Student: The target is a stress-response A/B barrel domain-containing protein, and the binder is an antibody Fv, numbered sequentially along each chain.

Target: MIMHVVLLKPKSDTGEQELWTALQHVKELQQKIPGIVDVTIGKNLSISNNKGYLYGFVMIFLDEDHLKAYGPHPAHQVVAAELVRLCQDIIDFDINSSL

Starting design: VH: EVQLVESGGGLVQPGGSLRLSCAASGFTFSDFWMNWVRQAPGKGLEWVGEIKTKVKGSTTHYAESVKGRFTISRDDSKNSLYLQMNSLKTEDTAVYYCARDEYTDSLDPDEDTYTSPWGQGTTVTVSS VL: DIVMTQTPLSLSVTPGQPASISCKSSQSLLVFRWYNYLNWVLQKPGQSPQRLIYEASNRDSGVPDRFSGSGSGTDFTLKISRVEAEDVGVYYCMQVMRGHTFGQGTKLEIK

Modelled complex:
């Protein structure tokens, strides 16, 4: 399985509510895109040393082929565009799960 | 059929105020973020600012050159975008364009995602 | 602020010859490994700007296939394989990730 981790640094003018709405759209991708095993969205629990990355999500894919198909998927593009407009920086981090 | 028509340009003195309007048609205006872009005589394009949809709180973001002097607003019931310009300076002399943002809050991505229309522009001259 | 730098600022091209315009961004425009938030816009003489290329390499509907965009991250290129008289105007690259920022523009002229 592939673990796709995304950390979000909101823009100074991004409201908490509009970012939560965007994260709900991320969660809904599980129903629209094949091969997403699980999606967890949330607020960063680290108070110190979070470097402004206050929110994020973890998305688990069945395999690398599903992650490759996810990238250009139209439903992902809509949500990706939303996140890019709300955040001043985004970090992604993908690893193989030993599952 | 997508149209954006700017109006309200004119001659104004430094320190004056002016309000620009943009009438939108041919698309679901309330689903789109909107932009103002300007072009000084003989110069390049300069982004002025953006306004989000009501779903995103109708919040605005401005270029540093206009922050605190210009205010963008929208009226979704009239399919209209506005630019209130206060404390005008000679360097604000430009053609002002209204432009639809390519980002849409519609979850149906096959509509309007392939166009990014601009209006014809309205001229603002700030001169003594 | 994201600064966009275009080179050259002016091109004079014999019809039928290729043209190439470079655009550099002060920050990476590549997000999620798949999306480059970089557009190319053309303003023909006396006209409003019009988008040619979105997401670095995708042609808008009705844009001739002699136009191509390439590049990723901070370095982008617009190419015209064979310049025609109708291609005259000012070409801008534009980031659409954090507000919008235009390059200085490249004026394309014939001959």
């Amino acid at each position: 399985m592939i673990m796709h981790v995304v950390l979000l640094k909101p823009k100074s003018d991004t409201g908490e509510q509009e970012l939560w709405t965007a994260l709900q759209h991320v969660k809904e991708l599980q129903q629209k895109i094949p091969g997403i095993v699980d999606v967890t969205i949330g607020k960063n629990l680290s108070i110190s040393n979070n470097k402004g990355y206050l929110y994020g999500f973890v998305m688990i894919f069945l395999d690398e082929d599903h992650l490759k198909a996810y990238g250009p998927h139209p439903a992902h593009q809509v949500v990706a565009a939303e996140l890019v407009r709300l955040c001043q920086d985004i970090i992604d981090f993908d690893i193989n799960s030993s599952l | 059929e997508v149209q954006l028509v700017e109006s309200g340009g004119g001659l104004v003195q430094p320190g004056g105020s002016l309000r620009l309007s943009c009438a939108a048609s041919g698309f679901t205006f309330s689903d789109f973020w909107m932009n103002w872009v300007r072009q000084a005589p003989g110069k390049g394009l300069e982004w002025v600012g953006e306004i989000k949809t009501k779903v995103k709180g109708s919040t605005t973001h401005y270029a540093e050159s206009v922050k605190g002097r210009f205010t963008i607003s929208r009226d979704d019931s009239k399919n209209s975008l506005y630019l209130q310009m206060n404390s005008l300076k000679t360097e604000d002399t430009a053609v002002y364009y209204c432009a639809r943002d390519e980002y849409t809050d519609s979850l149906d991505p096959d509509e309007d995602t392939y166009t990014s229309p601009w209006g014809q522009g309205t001229t603002v001259t700030v001169s003594s | 602020d994201i600064v966009m730098t275009q080179t050259p600022l002016s091109l004079s091209v014999t019809p039928g010859q290729p043209a190439s315009i470079s655009c550099k961004s002060s920050q990476s425009l590549l997000v999620f490994r798949w999306y480059n938030y970089l557009n190319w816009v053309l303003q023909k003489p006396g006209q409003s700007p019009q988008r040619l290329i979105y997401e670095a390499s995708n042609r808008d509907s009705g844009v001739p296939d002699r136009f191509s965009g390439s590049g990723s991250g901070t370095d982008f290129t617009l190419k015209i394989s064979r310049v025609e008289a109708e291609d005259v105007g000012v070409y801008y690259c534009m980031q659409v990730m954090r507000g919008h920022t235009f390059g200085q523009g490249t004026k394309l002229e014939i001959k």

How does this design sit?

Tutor: Every structure here, and every gain, loss or lack of effect, is a computed estimate rather than a measurement. The antibody lies along the target helix running from Pro74 to Arg85. Heavy Trp33, Lys56 and Tyr103 gather around target Glu82 and Arg85. Light Phe32, Trp34 and Tyr35 lay their rings against the helix and its neighbours, while light Arg33 pairs with target Asp94 and light Arg98 hydrogen-bonds to the target backbone at Cys87 and Gln88.

Student: What does the first step, heavy Lys52Leu + light Val96Ile, do?

Tutor: It is predicted to boost binding, and the result becomes the parent sequence. Heavy position 52 gives up its salt bridge to target Glu18, while light Ile96 keeps the backbone hydrogen bond to target Arg85. Heavy Trp33 gains packing on target Val78, Ala81 and Glu82, although heavy Asp101 and Tyr103 lose contacts. A better seating on the helix may explain the gain, but neither change can be credited alone.

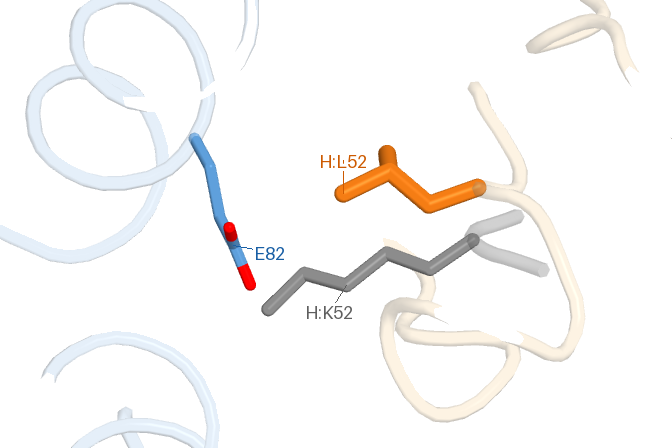
Heavy Lys52Leu near target Glu82, with the old binder laid onto the new pose, the old side chain gray, the new one orange and the target blue. Throughout, dashed lines are the polar contacts of just the one model drawn; the description keeps to bonds found in a majority of the models.

Student: And heavy Lys56Arg?

Tutor: This is expected to be a stronger binder, and the change is carried forward. In the parent sequence, the lysine rests against target His25 and forms a salt bridge with Glu82. Arginine keeps both, adds a hydrogen bond to His25 and reaches target Val78. Its broad guanidinium group probably spans the two helices better.

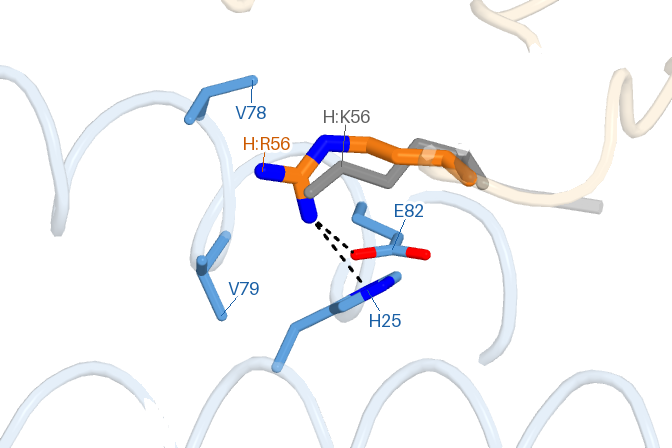
Heavy Lys56Arg among target His25, Val78, Val79 and Glu82.

Student: What about light Arg33Lys + Tyr35Asn?

Tutor: The pair is predicted to diminish binding, so it is dropped. Light Lys33 preserves the salt bridge to target Asp94. Light Tyr35, however, hydrogen-bonds to target His76 and the nearby backbone and covers Gln77 and Ala80, whereas the short asparagine only grazes His76 and Gln77. Losing the ring is the likelier cause.

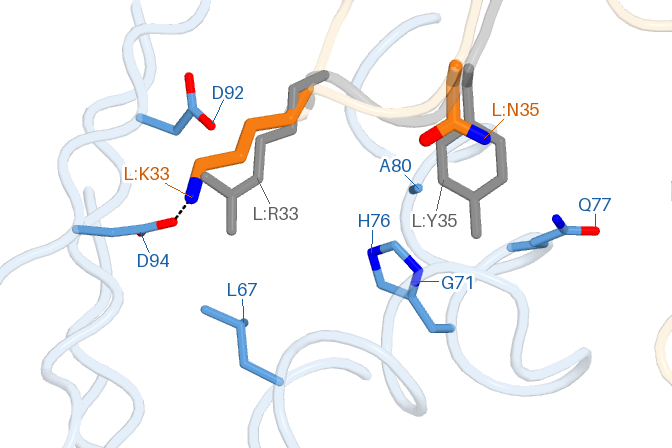
Light Tyr35Asn + Arg33Lys with target Gly71, His76, Gln77, Ala80, Asp92 and Asp94.

Student: How does light Arg98Phe fare?

Tutor: It is predicted to bind worse, and arginine stays. Phenylalanine lies against target Val84, Cys87, Gln88 and Asp89, but cannot donate the hydrogen bond to the Gln88 backbone. Wider packing apparently does not repay that loss.

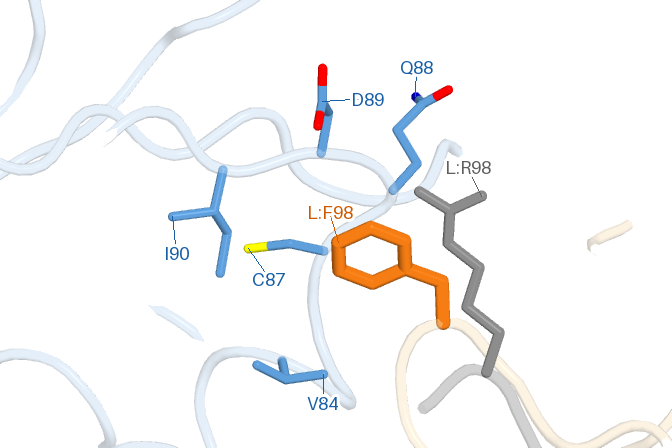
Light Arg98Phe beside target Val84, Cys87, Gln88, Asp89 and Ile90.

Student: What happens with heavy Val55Leu?

Tutor: Predicted binding is about the same, so valine remains. Both residues hydrogen-bond to target His25 through their backbone, which presumably leaves the larger side chain little to add.

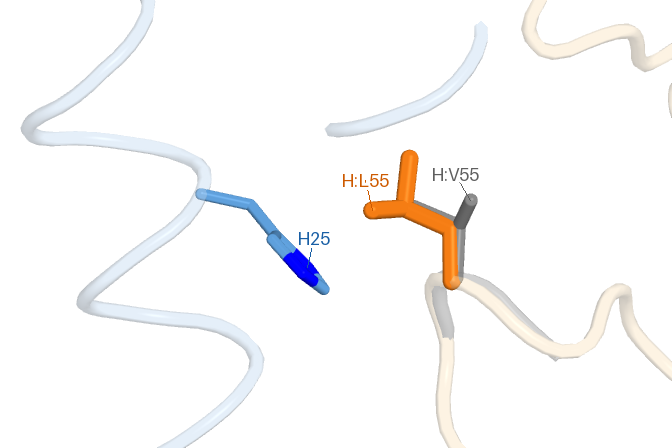
Heavy Val55Leu next to target His25.

Student: And light Arg98Gln?

Tutor: It is expected to bind about as well, and the parent sequence stands. Glutamine loses the packing on target Gln88 but retains the hydrogen bond to its backbone. Set beside the phenylalanine result, this suggests that a donor matters more here than a positive charge.

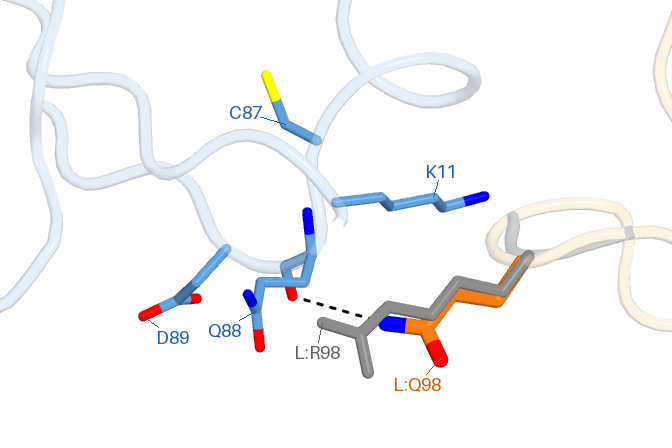
Light Arg98Gln with target Lys11, Cys87, Gln88 and Asp89.

Student: What comes of light Phe32Val + Arg98Leu?

Tutor: That is expected to be a weaker binder and is set aside. Light Phe32 fills a hydrophobic patch of target Val6, Ala80, Leu83 and Ile90, which the smaller valine no longer covers. Light Leu98 meets target Val84 but cannot hydrogen-bond to Gln88, and light Tyr35 loses hydrogen bonds too. Either change could be responsible.

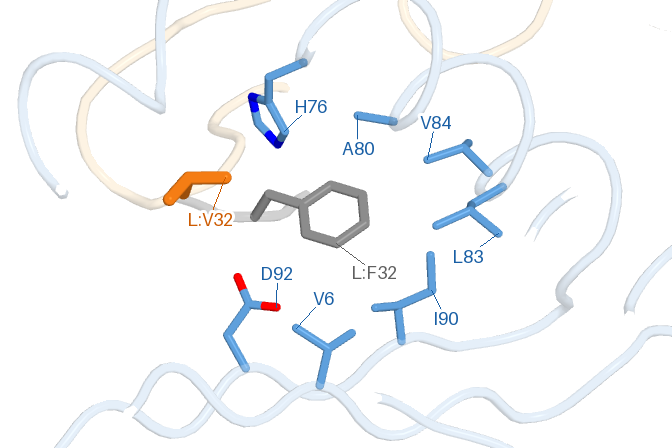
Light Phe32Val with target Val6, His76, Ala80, Leu83, Ile90 and Asp92.

Student: How about heavy Val55Leu + Arg56His?

Tutor: This design is predicted to bind far worse and is not kept. Histidine, shorter and mostly uncharged, trades the salt bridge with target Glu82 for a hydrogen bond. Both changed residues leave target His25 for Thr21, and heavy Trp33 loses target Val78 and Ala81. Since heavy Val55Leu alone is neutral, the histidine is the probable cause.

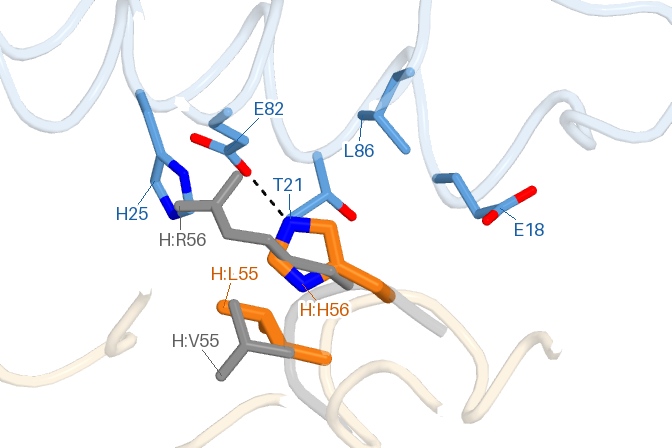
Heavy Arg56His + Val55Leu with target Glu18, Thr21, His25 and Glu82, the old binder laid onto the new pose.

Student: What does heavy Asp105Gly + light Arg98Gly do?

Tutor: It is predicted to diminish binding greatly, so the parent sequence holds. Heavy Asp105 has only a faint contact with target Val78 to lose, but light Gly98 forfeits both the hydrogen bond and the packing at target Gln88. Glycines may also loosen both loops, and the two changes cannot be separated.

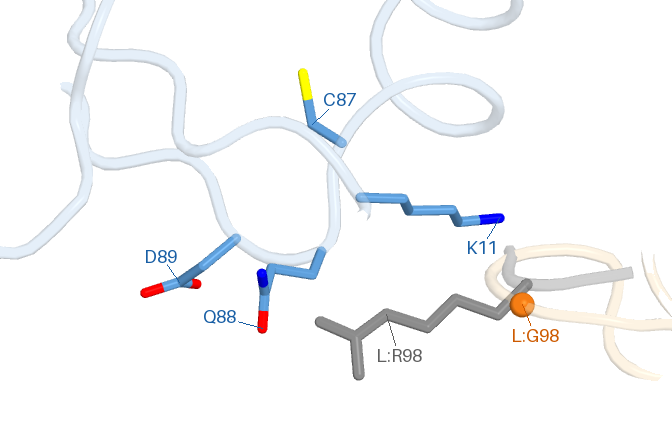
Light Arg98Gly near target Lys11, Cys87, Gln88 and Asp89.

Student: And heavy Glu102Arg + Pro109Tyr?

Tutor: This one is predicted to bind better and becomes the parent sequence. Neither old residue touches the target consistently. Now heavy Arg102 hydrogen-bonds to target Gln77, heavy Tyr109 rests on target Pro74, and heavy Tyr103 also picks up Gln77. The longer side chains seem to extend the grip along the start of the helix, though their separate shares are unknown.

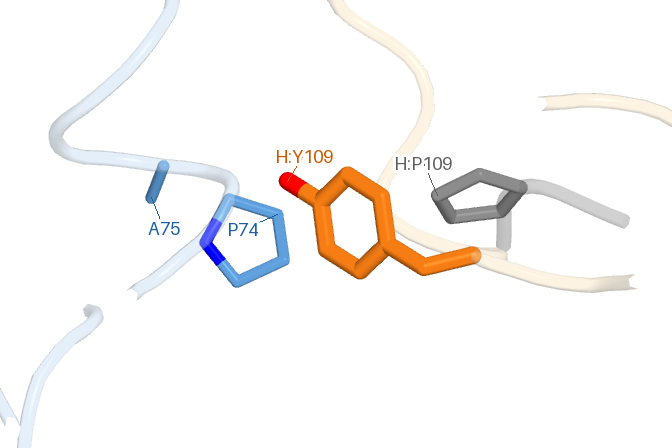
Heavy Pro109Tyr beside target Pro74 and Ala75.

Student: What about heavy Arg56Ile + Arg102His?

Tutor: A weaker binder is expected, so both arginines stay. Heavy Ile56 still touches target Glu82, but without the salt bridge or the contacts with His25 and Val78. Heavy His102 scarcely reaches target Gln77. Both positions lose length and polar bonding, and either loss may count.

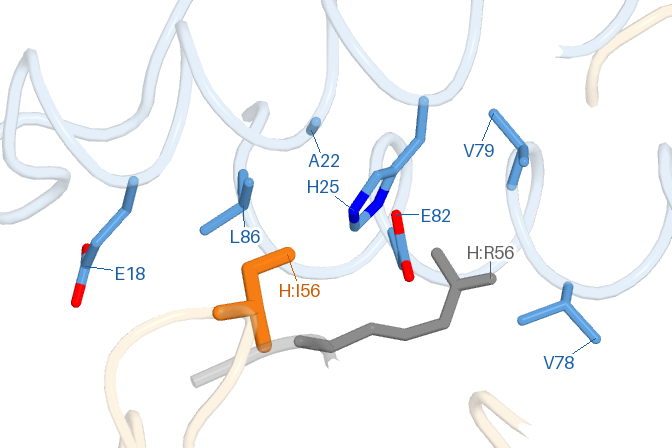
Heavy Arg56Ile with target Glu18, His25, Val78 and Glu82.

Student: How does heavy Arg56Gln + Asp105Thr compare?

Tutor: It is predicted to bind worse and is discarded. Heavy Gln56 hydrogen-bonds to target Glu82, but has no charge to pair with it and lets go of His25 and Val78. Heavy position 105 is hardly at the interface in either form, which points to the missing arginine.

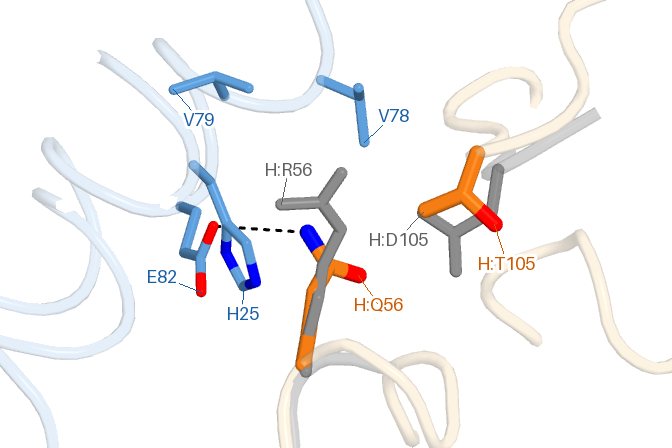
Heavy Arg56Gln + Asp105Thr with target His25, Val78, Val79 and Glu82.

Student: And heavy Tyr114Phe?

Tutor: Predicted binding is essentially unchanged, and tyrosine remains. Phenylalanine settles onto target Pro74, which tyrosine only brushes, while other contacts come and go. The hydroxyl appears dispensable.

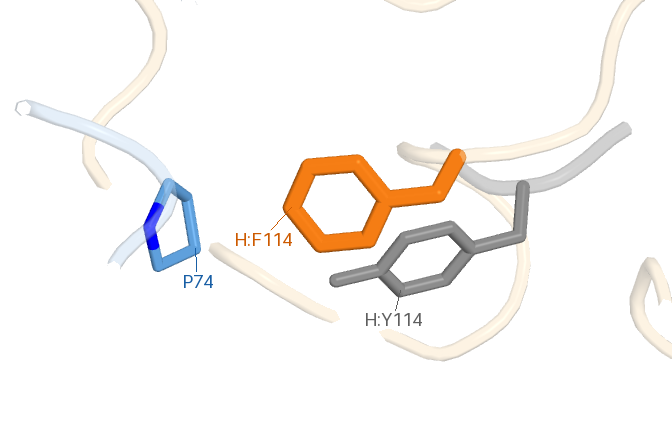
Heavy Tyr114Phe next to target Pro74.

Student: What happens with light Tyr35Arg?

Tutor: The change is predicted to diminish binding and is left out. Arginine keeps the hydrogen bond to the backbone of target Gly71 and the contact with Gln77, but loses His76 and Ala80. Neighbouring light Trp34 also loses target His4 and Leu67. As with asparagine, a polar group seems a poor substitute for a flat ring tipped with a hydroxyl.

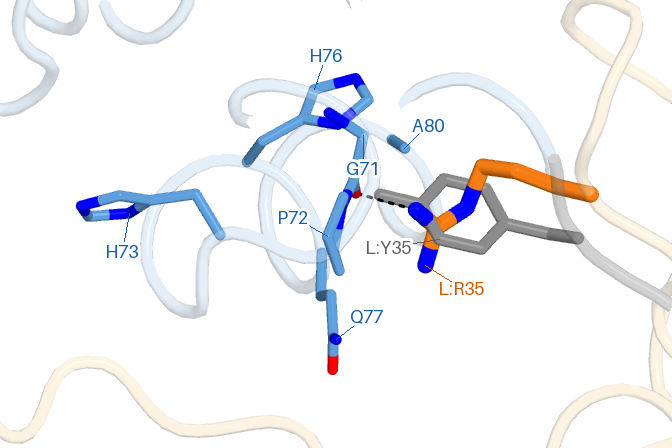
Light Tyr35Arg among target Gly71, His76, Gln77 and Ala80.

Student: What comes of heavy Tyr114Phe + light Tyr37Leu?

Tutor: It is expected to bind much like the parent sequence, which is retained. Heavy Phe114 again meets target Pro74, and light Leu37 lies against target Val84 as the tyrosine does. An aliphatic side chain appears sufficient for that contact.

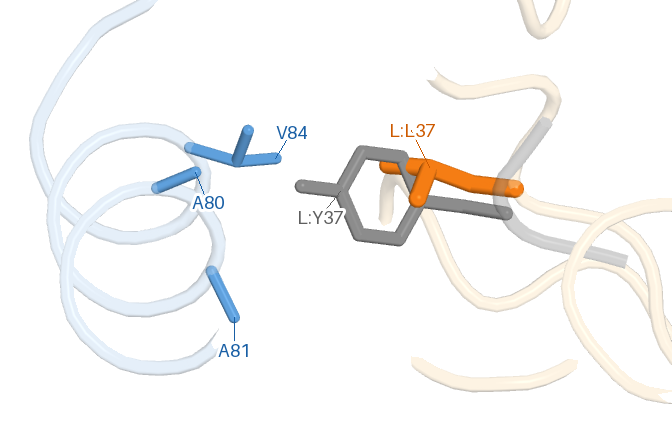
Light Tyr37Leu beside target Ala80, Ala81 and Val84.

Student: How about heavy Arg56His + Tyr109Pro?

Tutor: This is expected to be a much weaker binder, and neither change is kept. Heavy His56 hydrogen-bonds to target Glu82 but loses the salt bridge, along with His25 and Val78. The restored heavy Pro109 still touches target Pro74, so the contacts implicate the histidine more, without clearing the proline.

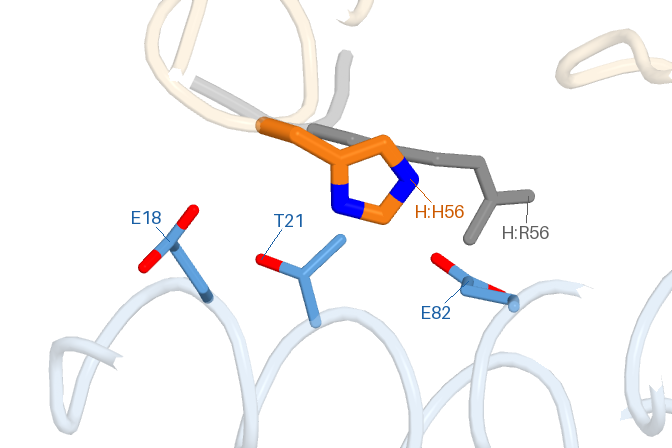
Heavy Arg56His with target Glu18, Thr21 and Glu82, the old binder laid onto the new pose.

Student: And heavy Arg56His + Arg102Glu?

Tutor: It is predicted to bind far worse, leaving the parent sequence in place. Heavy His56 stays against target His25 and Glu82, but lacks the hydrogen bond to the former and the salt bridge to the latter. Heavy Glu102 loses target Gln77. Both losses plausibly contribute.

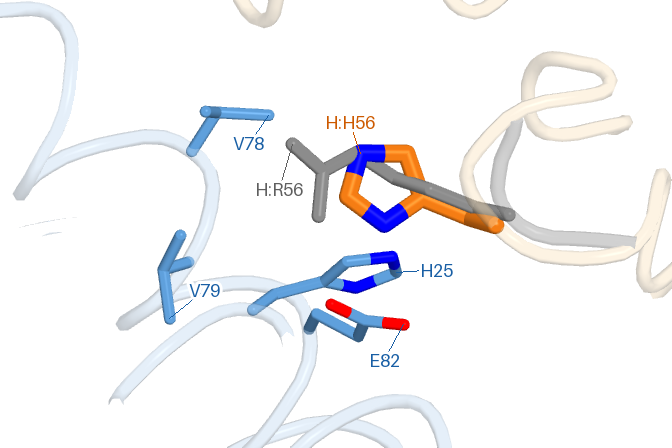
Heavy Arg56His among target His25, Val78, Val79 and Glu82.

Student: Which design is best overall?

Tutor: The one carrying heavy Lys52Leu + Lys56Arg + Glu102Arg + Pro109Tyr and light Val96Ile. It is predicted to bind far better than the start, and its interface is modelled with confidence.

Final design: VH: EVQLVESGGGLVQPGGSLRLSCAASGFTFSDFWMNWVRQAPGKGLEWVGEILTKVRGSTTHYAESVKGRFTISRDDSKNSLYLQMNSLKTEDTAVYYCARDRYTDSLDYDEDTYTSPWGQGTTVTVSS VL: DIVMTQTPLSLSVTPGQPASISCKSSQSLLVFRWYNYLNWVLQKPGQSPQRLIYEASNRDSGVPDRFSGSGSGTDFTLKISRVEAEDVGVYYCMQIMRGHTFGQGTKLEIK

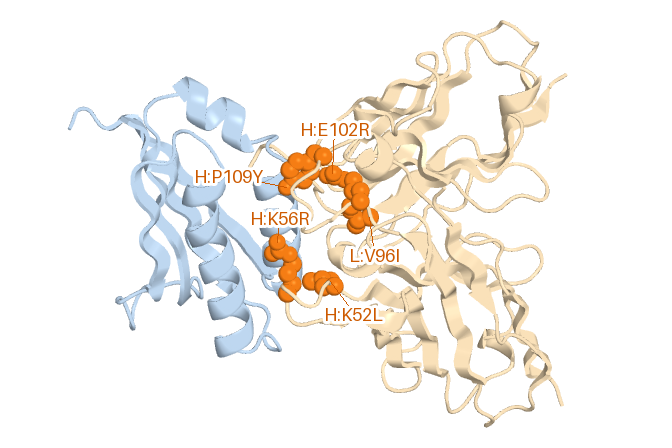
The final complex, with the target pale blue, the binder pale orange and the side chains that differ from the start as orange spheres.

Student: So what does this target want from a binder?

Tutor: The predictions favor covering its Pro74 to Arg85 helix with aromatic rings, flanked by long hydrogen-bond donors. On the heavy chain, the clearest preference is arginine at 56, linking target His25 and Glu82. Heavy Trp33 and Tyr103 line the helix, and heavy Arg102 and Tyr109, favored as a pair, reach target Gln77 and Pro74.

On the light chain, they favor tyrosine at 35, probably a large hydrophobic ring at 32, and a donor such as arginine or glutamine at 98 for the backbone of target Gln88. Light Trp34 adds broad packing and light Arg33 pairs with target Asp92 and Asp94, though no step isolates either. Heavy 55 and 114 and light 37 tolerate the hydrophobic swaps tried.

The predictions argue against shorter, uncharged residues at heavy 56, especially histidine, against removing the rings at light 32 and 35, and against a light 98 side chain that cannot donate a hydrogen bond.